A flat, greasy patch ringed by charge is an awkward thing for a protein to grip. The binder must cover leucines and aromatic rings with side chains that fit, while giving the lysines, glutamate and aspartate around them something of opposite charge. The patch here lies on strands and neighbouring loops of a dynein light chain from Digenea, the flukes, and the binder is a nanobody. Both structures and rankings below are computed by a model that scores predicted interfaces; nothing has been measured.

Residue numbers simply count along each chain, rather than following an antibody scheme.

Target, dynein light chain: MPDVKALILSAEMDFDMQDEALQVAAEAVDRCTAPEEIPGYIKREFDNKHDAPWHCVVGKNFYSYFTYETDKFIFFTLRGKDFLLYKTPK

Starting nanobody: QVQLQESGGGLVQAGGSLRLSCAASGTTYSINSMGWYRQAPGKERELVAGINYDGRTLYADSVKSRFTISRDNAKNTVYLQMNSLKPEDTAVYYCAAVIRRGSIERYWGQGTQVTVSS

In silico complex, binder last:
Amino acid sequence: MPDVKALILSAEMDFDMQDEALQVAAEAVDRCTAPEEIPGYIKREFDNKHDAPWHCVVGKNFYSYFTYETDKFIFFTLRGKDFLLYKTPK
Amino acid sequence: QVQLQESGGGLVQAGGSLRLSCAASGTTYSINSMGWYRQAPGKERELVAGINYDGRTLYADSVKSRFTISRDNAKNTVYLQMNSLKPEDTAVYYCAAVIRRGSIERYWGQGTQVTVSS
Repeated sequence: MPDVKALILSAEMDFDMQDEALQVAAEAVDRCTAPEEIPGYIKREFDNKHDAPWHCVVGKNFYSYFTYETDKFIFFTLRGKDFLLYKTPK
Repeated sequence: QVQLQESGGGLVQAGGSLRLSCAASGTTYSINSMGWYRQAPGKERELVAGINYDGRTLYADSVKSRFTISRDNAKNTVYLQMNSLKPEDTAVYYCAAVIRRGSIERYWGQGTQVTVSS
């Protein structure tokens, strides 16, 4: 059985939602044919499940500065990629 | 300004052990996670091991069971115990730290050479 091999590098987010972010990211890596599709896959899943708007960045070496809704940000590494996922207020 | 200083690298025979240390200085803010990456000539830098604030760890498959990461939060220091070293472990090893202070920043050390001879 495949396990999600990930490490949360920084987060403010409910633990259940953190686990969901890791699972959705693993699914995105497995299902997306092109790497540039991965952030959109994750954003759309979270917009559908958790009220829009969510934002996702995927890469290996990026800087970021952003505002996020309380308890709605996670930064993690999975499958050799770094993932940033956060929600902004609307 | 944040500085990461690695120590403990060197030359060792295959089957031997080394312990790397990395201390973070120049900051008063909490370090969310720390880790070790390595880069051999002509290759991309790759994650070797990481450890987050709550002690969860992640290892590259190639080093699993041979390497152990740990951290001392009071000293802002991360350690990598490297056992059963192989020539393919030869690389420059870099310490990294992730700090959150309105932004997410990853800081890098200057690197320490590990050379494993046959």

In the starting model, the nanobody's CDR2 residue Leu58 covers the target's Lys5, Ala6 and Leu7. In CDR3, Ile104 sits among the target's Phe66, Phe73 and Phe75, and Arg100 pairs with its Glu12. Each mutant below is compared with the parent, the best design so far.

What happens when two small neighbours in CDR3 become larger, through the substitutions G102F and S103E?

Prediction: the pair is strongly damaging, and the parent stays as it was. In the parent, Gly102 only grazes the target's Tyr65 and Phe66, while Ser103 rests against Tyr65. The mutant has no reliably placed interface, so its new contacts can't be read. Added bulk in a tight spot may be the problem, but the two changes can't be separated.

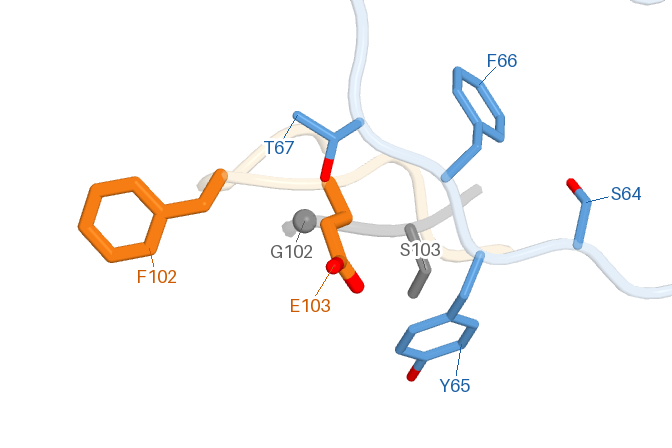
The substitutions G102F and S103E near the target's Tyr65 and Phe66, with the old side chains in gray, the new ones in orange and the target in blue. Dashes in these pictures mark polar contacts in a single prediction; the discussion ignores those that don't recur across predictions.

Can a new negative charge in CDR1 work alongside a swapped positive one in CDR3? This mutant combines N32D and R100K.

Prediction: it ranks higher than the parent, so both substitutions carry forward. Asn32 touches the target's Ser10; Asp32 keeps that contact and adds a hydrogen bond. Lys100 keeps Arg100's salt bridge with Glu12 and hydrogen bond to Tyr68, and still rests on Phe73, though it no longer packs against Glu12. The extra polar contact at Ser10 may help, but the model doesn't credit either change alone.

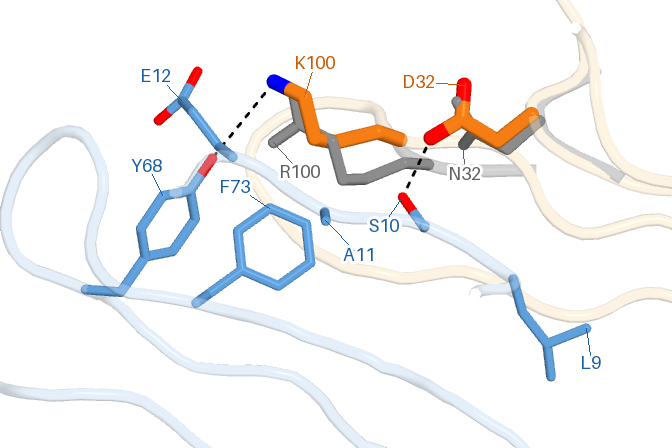
The substitutions N32D and R100K beside the target's Ser10, Glu12, Tyr68 and Phe73.

Does a longer, charged side chain suit CDR2, with slightly more grease in CDR3? The mutant carries N52K and V98I.

Prediction: binding is expected to diminish greatly, and the parent is kept. Its Asn52 lies on the target's Leu7 and hydrogen-bonds to the backbone of Ile8, while Val98 packs against Phe75. With the substitutions, the model can't place the complex with confidence. Lysine's charge may sit poorly beside Leu7, though V98I could equally share the blame.

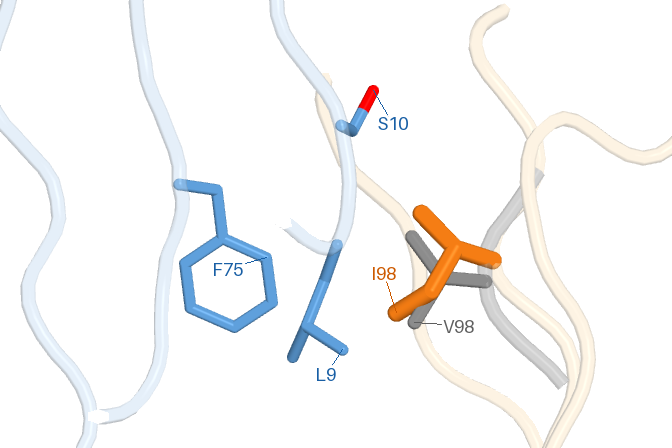
The substitution V98I near the target's Leu9, Ser10 and Phe75.

What if two glycines gain polar side chains, G50S in CDR2 and G102E in CDR3?

Prediction: the mutant ranks lower, so the parent is unchanged. Gly50 makes slight contact with the target's Leu7, and Ser50 adds only a light touch on Leu9. Glu102 replaces Gly102's faint contacts at Phe66 and Tyr68 with a hydrogen bond to Tyr65. That looks like a gain, so the listed contacts don't explain the loss.

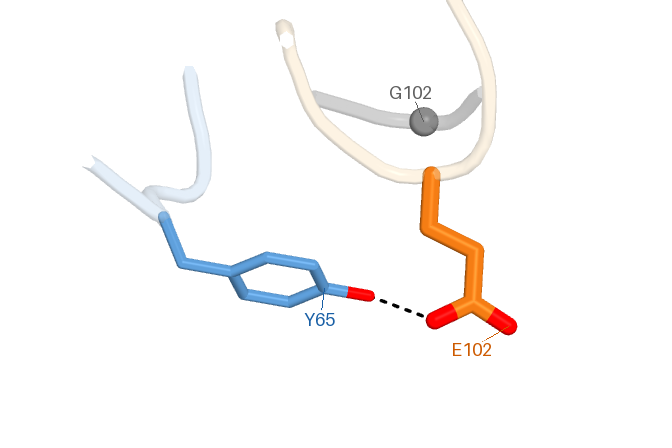
The substitution G102E beside the target's Tyr65.

Could an aromatic ring replace leucine in CDR2 while proline enters CDR3? Here the substitutions are L58Y and V98P.

Prediction: together they are severely harmful, and neither is kept. The parent's Leu58 covers the target's Lys5, Ala6 and Leu7, and its Val98 meets Phe75. No dependable arrangement emerges for the mutant. Proline restricts the backbone, which may disturb the CDR3 loop, but the tyrosine changes at the same time.

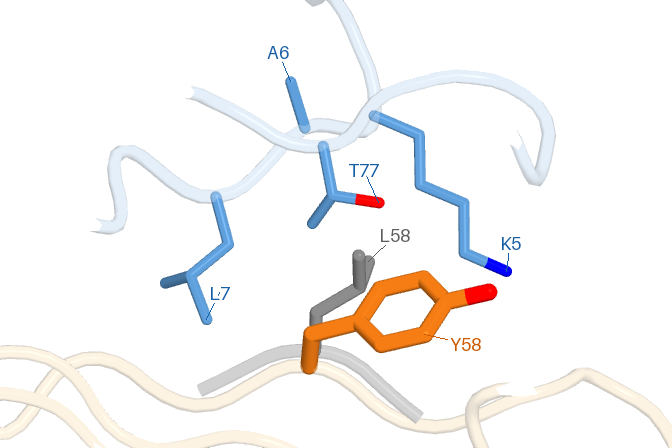
The substitution L58Y, laid onto the earlier design's pose, near the target's Lys5, Ala6, Leu7 and Thr77.

How much do the two charged positions matter? This mutant removes both charges, with D32N in CDR1 and K100S in CDR3.

Prediction: the change is harmful, and the parent keeps Asp32 and Lys100. Asn32 still touches the target's Ser10 but loses the hydrogen bond. Ser100 makes its own hydrogen bond to Ser10, yet gives up the salt bridge with Glu12 and the contacts with Tyr68 and Phe73. Losing the charge opposite Glu12 is a likely contributor, though not an isolated one.

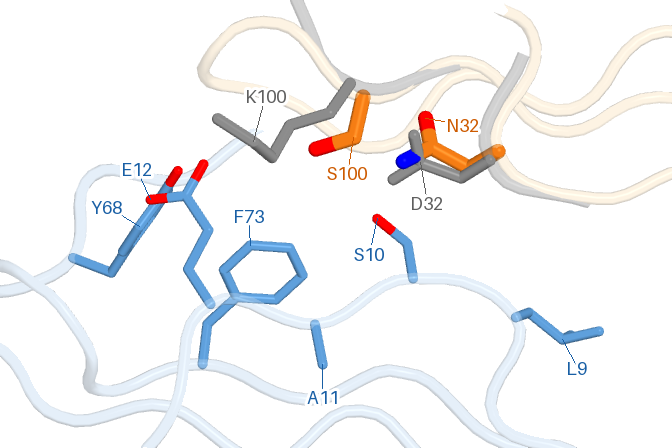
The substitutions D32N and K100S around the target's Ser10, Glu12, Tyr68 and Phe73.

Is a smaller greasy residue in CDR2 compatible with a very large one in CDR3? The substitutions are L58V and G102W.

Prediction: this mutant ranks far lower, leaving the parent in place. Val58 still reaches the target's Lys5, Ala6 and Leu7, and Trp102 now lies against Tyr65, where Gly102 had only brushed Phe66 and Tyr68. The binder's Lys64 also moves out of range of the like-charged Lys5. None of this accounts for so large a drop.

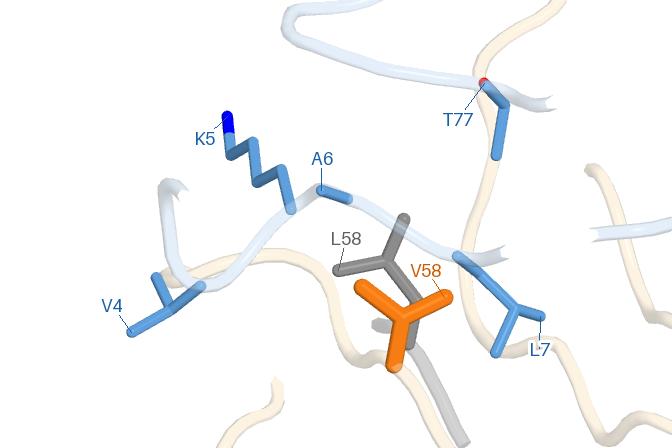
The substitution L58V near the target's Val4, Lys5, Ala6, Leu7 and Thr77.

What does the same tryptophan do with a different partner? This mutant pairs G102W with K100R, both in CDR3.

Prediction: the pair is tolerated, ranking about level with the parent, which is retained. Arg100 keeps the salt bridge with the target's Glu12 and contact with Phe73, but trades the hydrogen bond to Tyr68 for one to the backbone of Ala11. Trp102 makes only slight contact with Tyr65. Since both lysine and arginine are positively charged, either can plausibly answer Glu12.

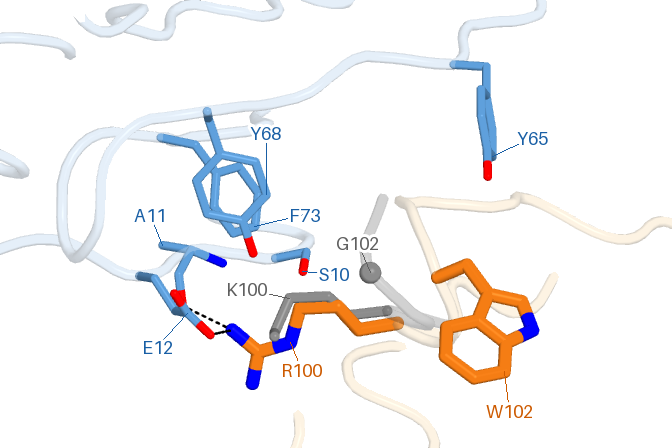
The substitutions K100R and G102W near the target's Ala11, Glu12, Tyr65 and Phe73.

Does tyrosine in CDR2 fare differently beside a positive charge in CDR3? Now L58Y is joined by S103R.

Prediction: the combination is expected to weaken binding, and the parent stands. Tyr58 touches the same target residues as Leu58: Lys5, Ala6 and Leu7. Arg103 still meets Tyr65 but loses Ser103's hydrogen bond to the backbone of Phe66. Elsewhere, Leu47 gains contact with Leu7, while Asn52 loses it and Val98 loses Phe75. The larger side chains may shift their neighbours, but the source can't be pinned to one.

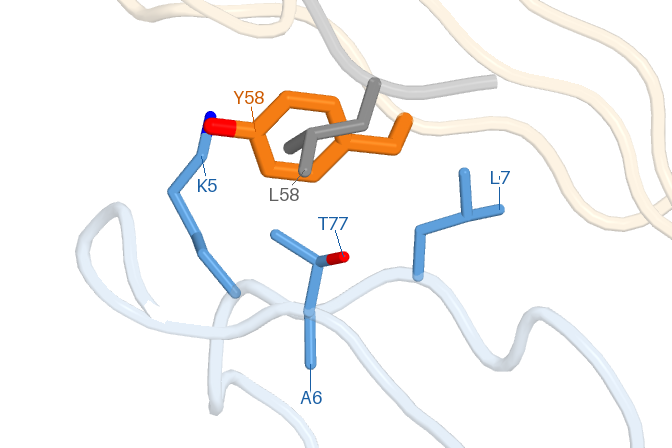
The substitution L58Y near the target's Lys5, Ala6, Leu7 and Thr77.

How much grease does the aromatic pocket need? The mutant trims CDR3 with I104A and changes CDR2 with Y59N.

Prediction: the result is close to neutral, so the parent is not replaced. Ala104 still packs against the target's Phe73 and Phe75, but loses Phe66. Neither Tyr59 nor Asn59 has a steady target contact. Gly102 gains a hydrogen bond from its backbone to Tyr68, and Glu105 gains contact with Tyr65; these may offset the smaller side chain.

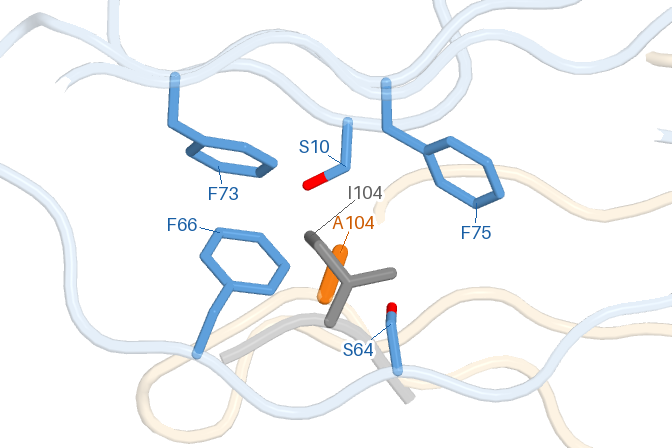
The substitution I104A among the target's Phe66, Phe73 and Phe75.

Can the centre of the interface hold two more aromatic rings? This mutant introduces S33W in CDR1 and G50F in CDR2.

Prediction: it is highly damaging, and the parent remains. Ser33 sits on the target's Leu9 and hydrogen-bonds to its backbone, while Gly50 just touches Leu7. The model loses confidence in the mutant's placement. Two large rings replacing two small residues could well crowd the site, though either might suffice.

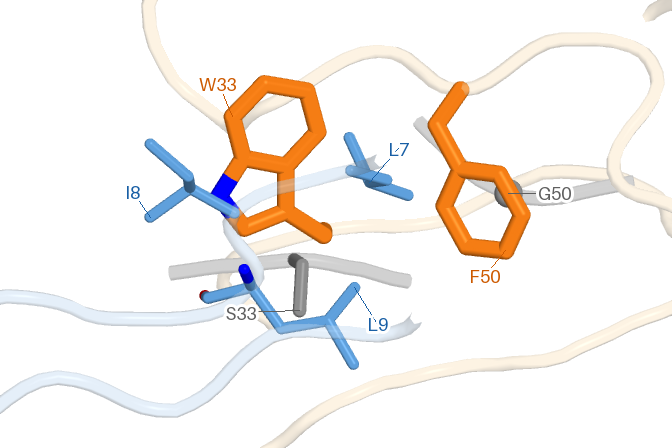
The substitutions S33W and G50F near the target's Leu7, Ile8 and Leu9.

What if two CDR3 residues change but keep their chemical character? The substitutions are I104V and R106K.

Prediction: they are advantageous together, and both enter the new parent. Val104 still packs against the target's Phe66, Phe73 and Phe75, and its backbone gains a hydrogen bond to Ser64. Lys106 retains Arg106's salt bridge with Asp82 but gives up contact with Phe75. The added hydrogen bond is a reasonable explanation, but not a proven one.

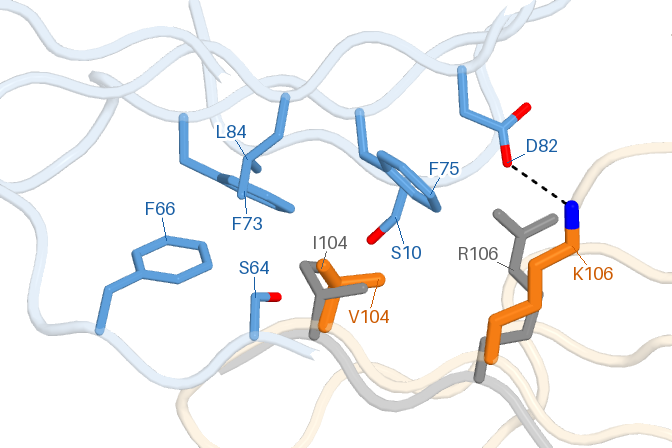
The substitutions I104V and R106K near the target's Ser64, Phe66, Phe73, Phe75 and Asp82.

Will CDR2 accept a slightly longer amide, plus a different ring next door? This mutant has N52Q and Y53H.

Prediction: the pair is harmful, so the parent is unaltered. Gln52 preserves contact with the target's Leu7 and the hydrogen bond to the backbone of Ile8, and even adds contact with Ile8 itself. His53 loses Tyr53's light touches on Ile8 and Leu9. That loss looks small for the result, leaving the cause unclear.

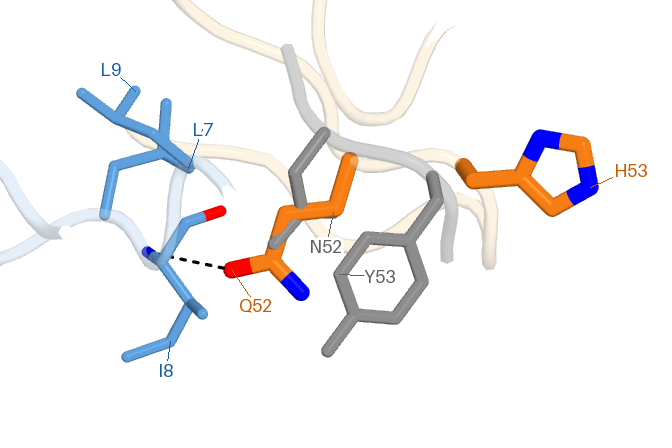
The substitutions N52Q and Y53H near the target's Leu7, Ile8 and Leu9.

Can a tyrosine take over from Asp32 in CDR1, with glutamine replacing glycine in CDR2? The substitutions are D32Y and G50Q.

Prediction: the mutant falls far below the parent, which is kept. Asp32 holds the target's Ser10 by contact and a hydrogen bond, and Gly50 makes slight contact with Leu7. No trustworthy interface replaces them. Both new side chains are bulkier than the old, so crowding is possible, but their effects are mixed.

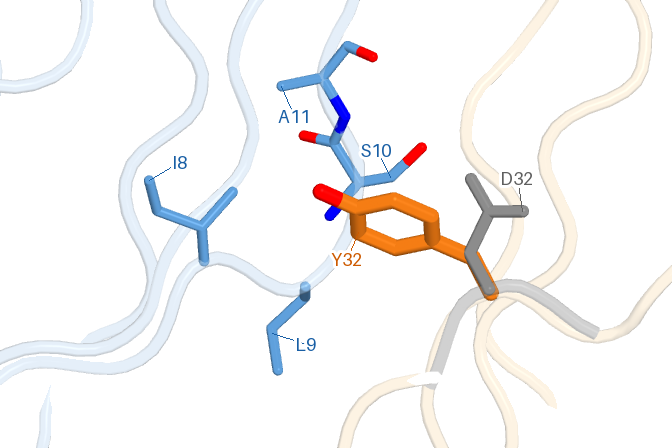
The substitution D32Y, laid onto the earlier design's pose, near the target's Leu9, Ser10 and Ala11.

Is a hydrogen bond worth trading away in CDR1 if CDR3 also changes? The mutant combines S33A with E105Q.

Prediction: this swap is helpful, and both substitutions join the parent. Ala33 still packs against the target's Leu9 but can't make Ser33's hydrogen bond to its backbone. Gln105 gains one to the backbone of Ser64, where Glu105 had no steady contact. That new bond may compensate for the lost one, though the gain belongs to the pair.

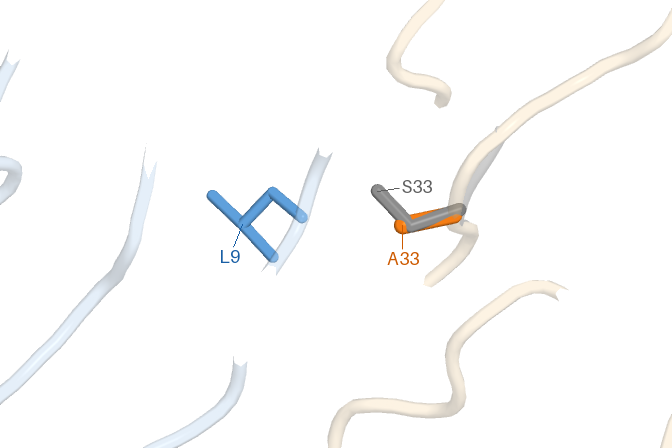
The substitution S33A beside the target's Leu9.

Would a positive charge work among the phenylalanines? Here V104K in CDR3 accompanies Y59F in CDR2.

Prediction: binding is expected to fall sharply, and the parent is retained. Lys104 keeps backbone hydrogen bonding with the target's Ser64 and contacts Phe66, Phe73 and Leu84, but loses Phe75. Phe59 loses a faint touch on Lys5. Gln105 gains Tyr63, yet Lys100 loses its salt bridge with Glu12 and its contacts with Tyr68. A charge placed among greasy side chains is a likely cost.

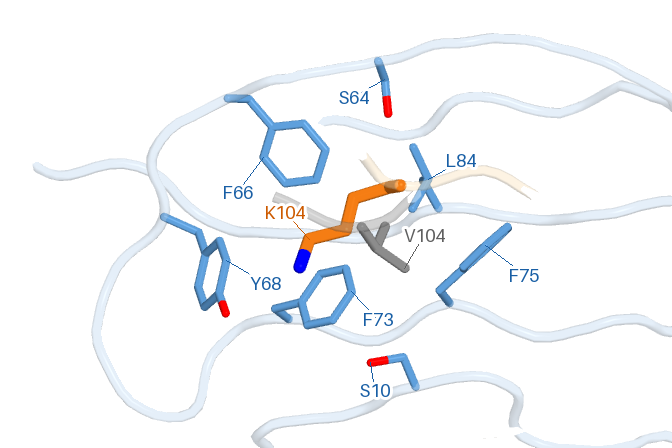
The substitution V104K near the target's Ser64, Phe66, Phe73, Phe75 and Leu84.

The best design overall is therefore the parent carrying N32D, S33A, R100K, I104V, E105Q and R106K. It is predicted to rank far above the starting nanobody, with a confidently modelled interface.

Final nanobody: QVQLQESGGGLVQAGGSLRLSCAASGTTYSIDAMGWYRQAPGKERELVAGINYDGRTLYADSVKSRFTISRDNAKNTVYLQMNSLKPEDTAVYYCAAVIKRGSVQKYWGQGTQVTVSS

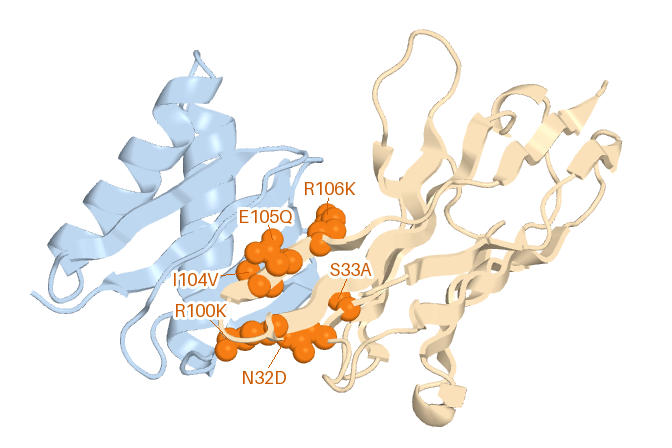
The whole final complex, with the target in pale blue, the nanobody in pale orange and the side chains that differ from the start as orange spheres.

What does this target want from a binder? The predictions favor a greasy CDR3 centre with matched charges around it. Position 104 should be hydrophobic to meet the target's Phe66, Phe73 and Phe75: valine sits in the best design, isoleucine works, and alanine is tolerated in its pair, while lysine appears in a heavily losing one. Position 100 favors a positive charge opposite Glu12, and position 106 one opposite Asp82; lysine or arginine can serve at both. Asp61 and Glu44, never varied, pair with Lys5 and Lys60 and are sensible to keep.

Around that centre, small and well-fitted side chains do best. Asp32 suits Ser10, Ala33 suits Leu9, and Gln105 can reach the backbone of Ser64. Leu58, Asn52 and Val98 are the safer choices over Lys5 to Leu7, at Leu7 and Ile8, and by Leu9 and Phe75: every replacement tried there sits in a losing pair. The same holds for Gly50 and Ser103. Gly102 is less clear, since tryptophan is tolerated in one pair and fails in another.

So avoid bulky rings at 33 and 50, and a charge at 104. Because all these substitutions were tested in pairs, treat the advice for any single position as a lead, not a rule.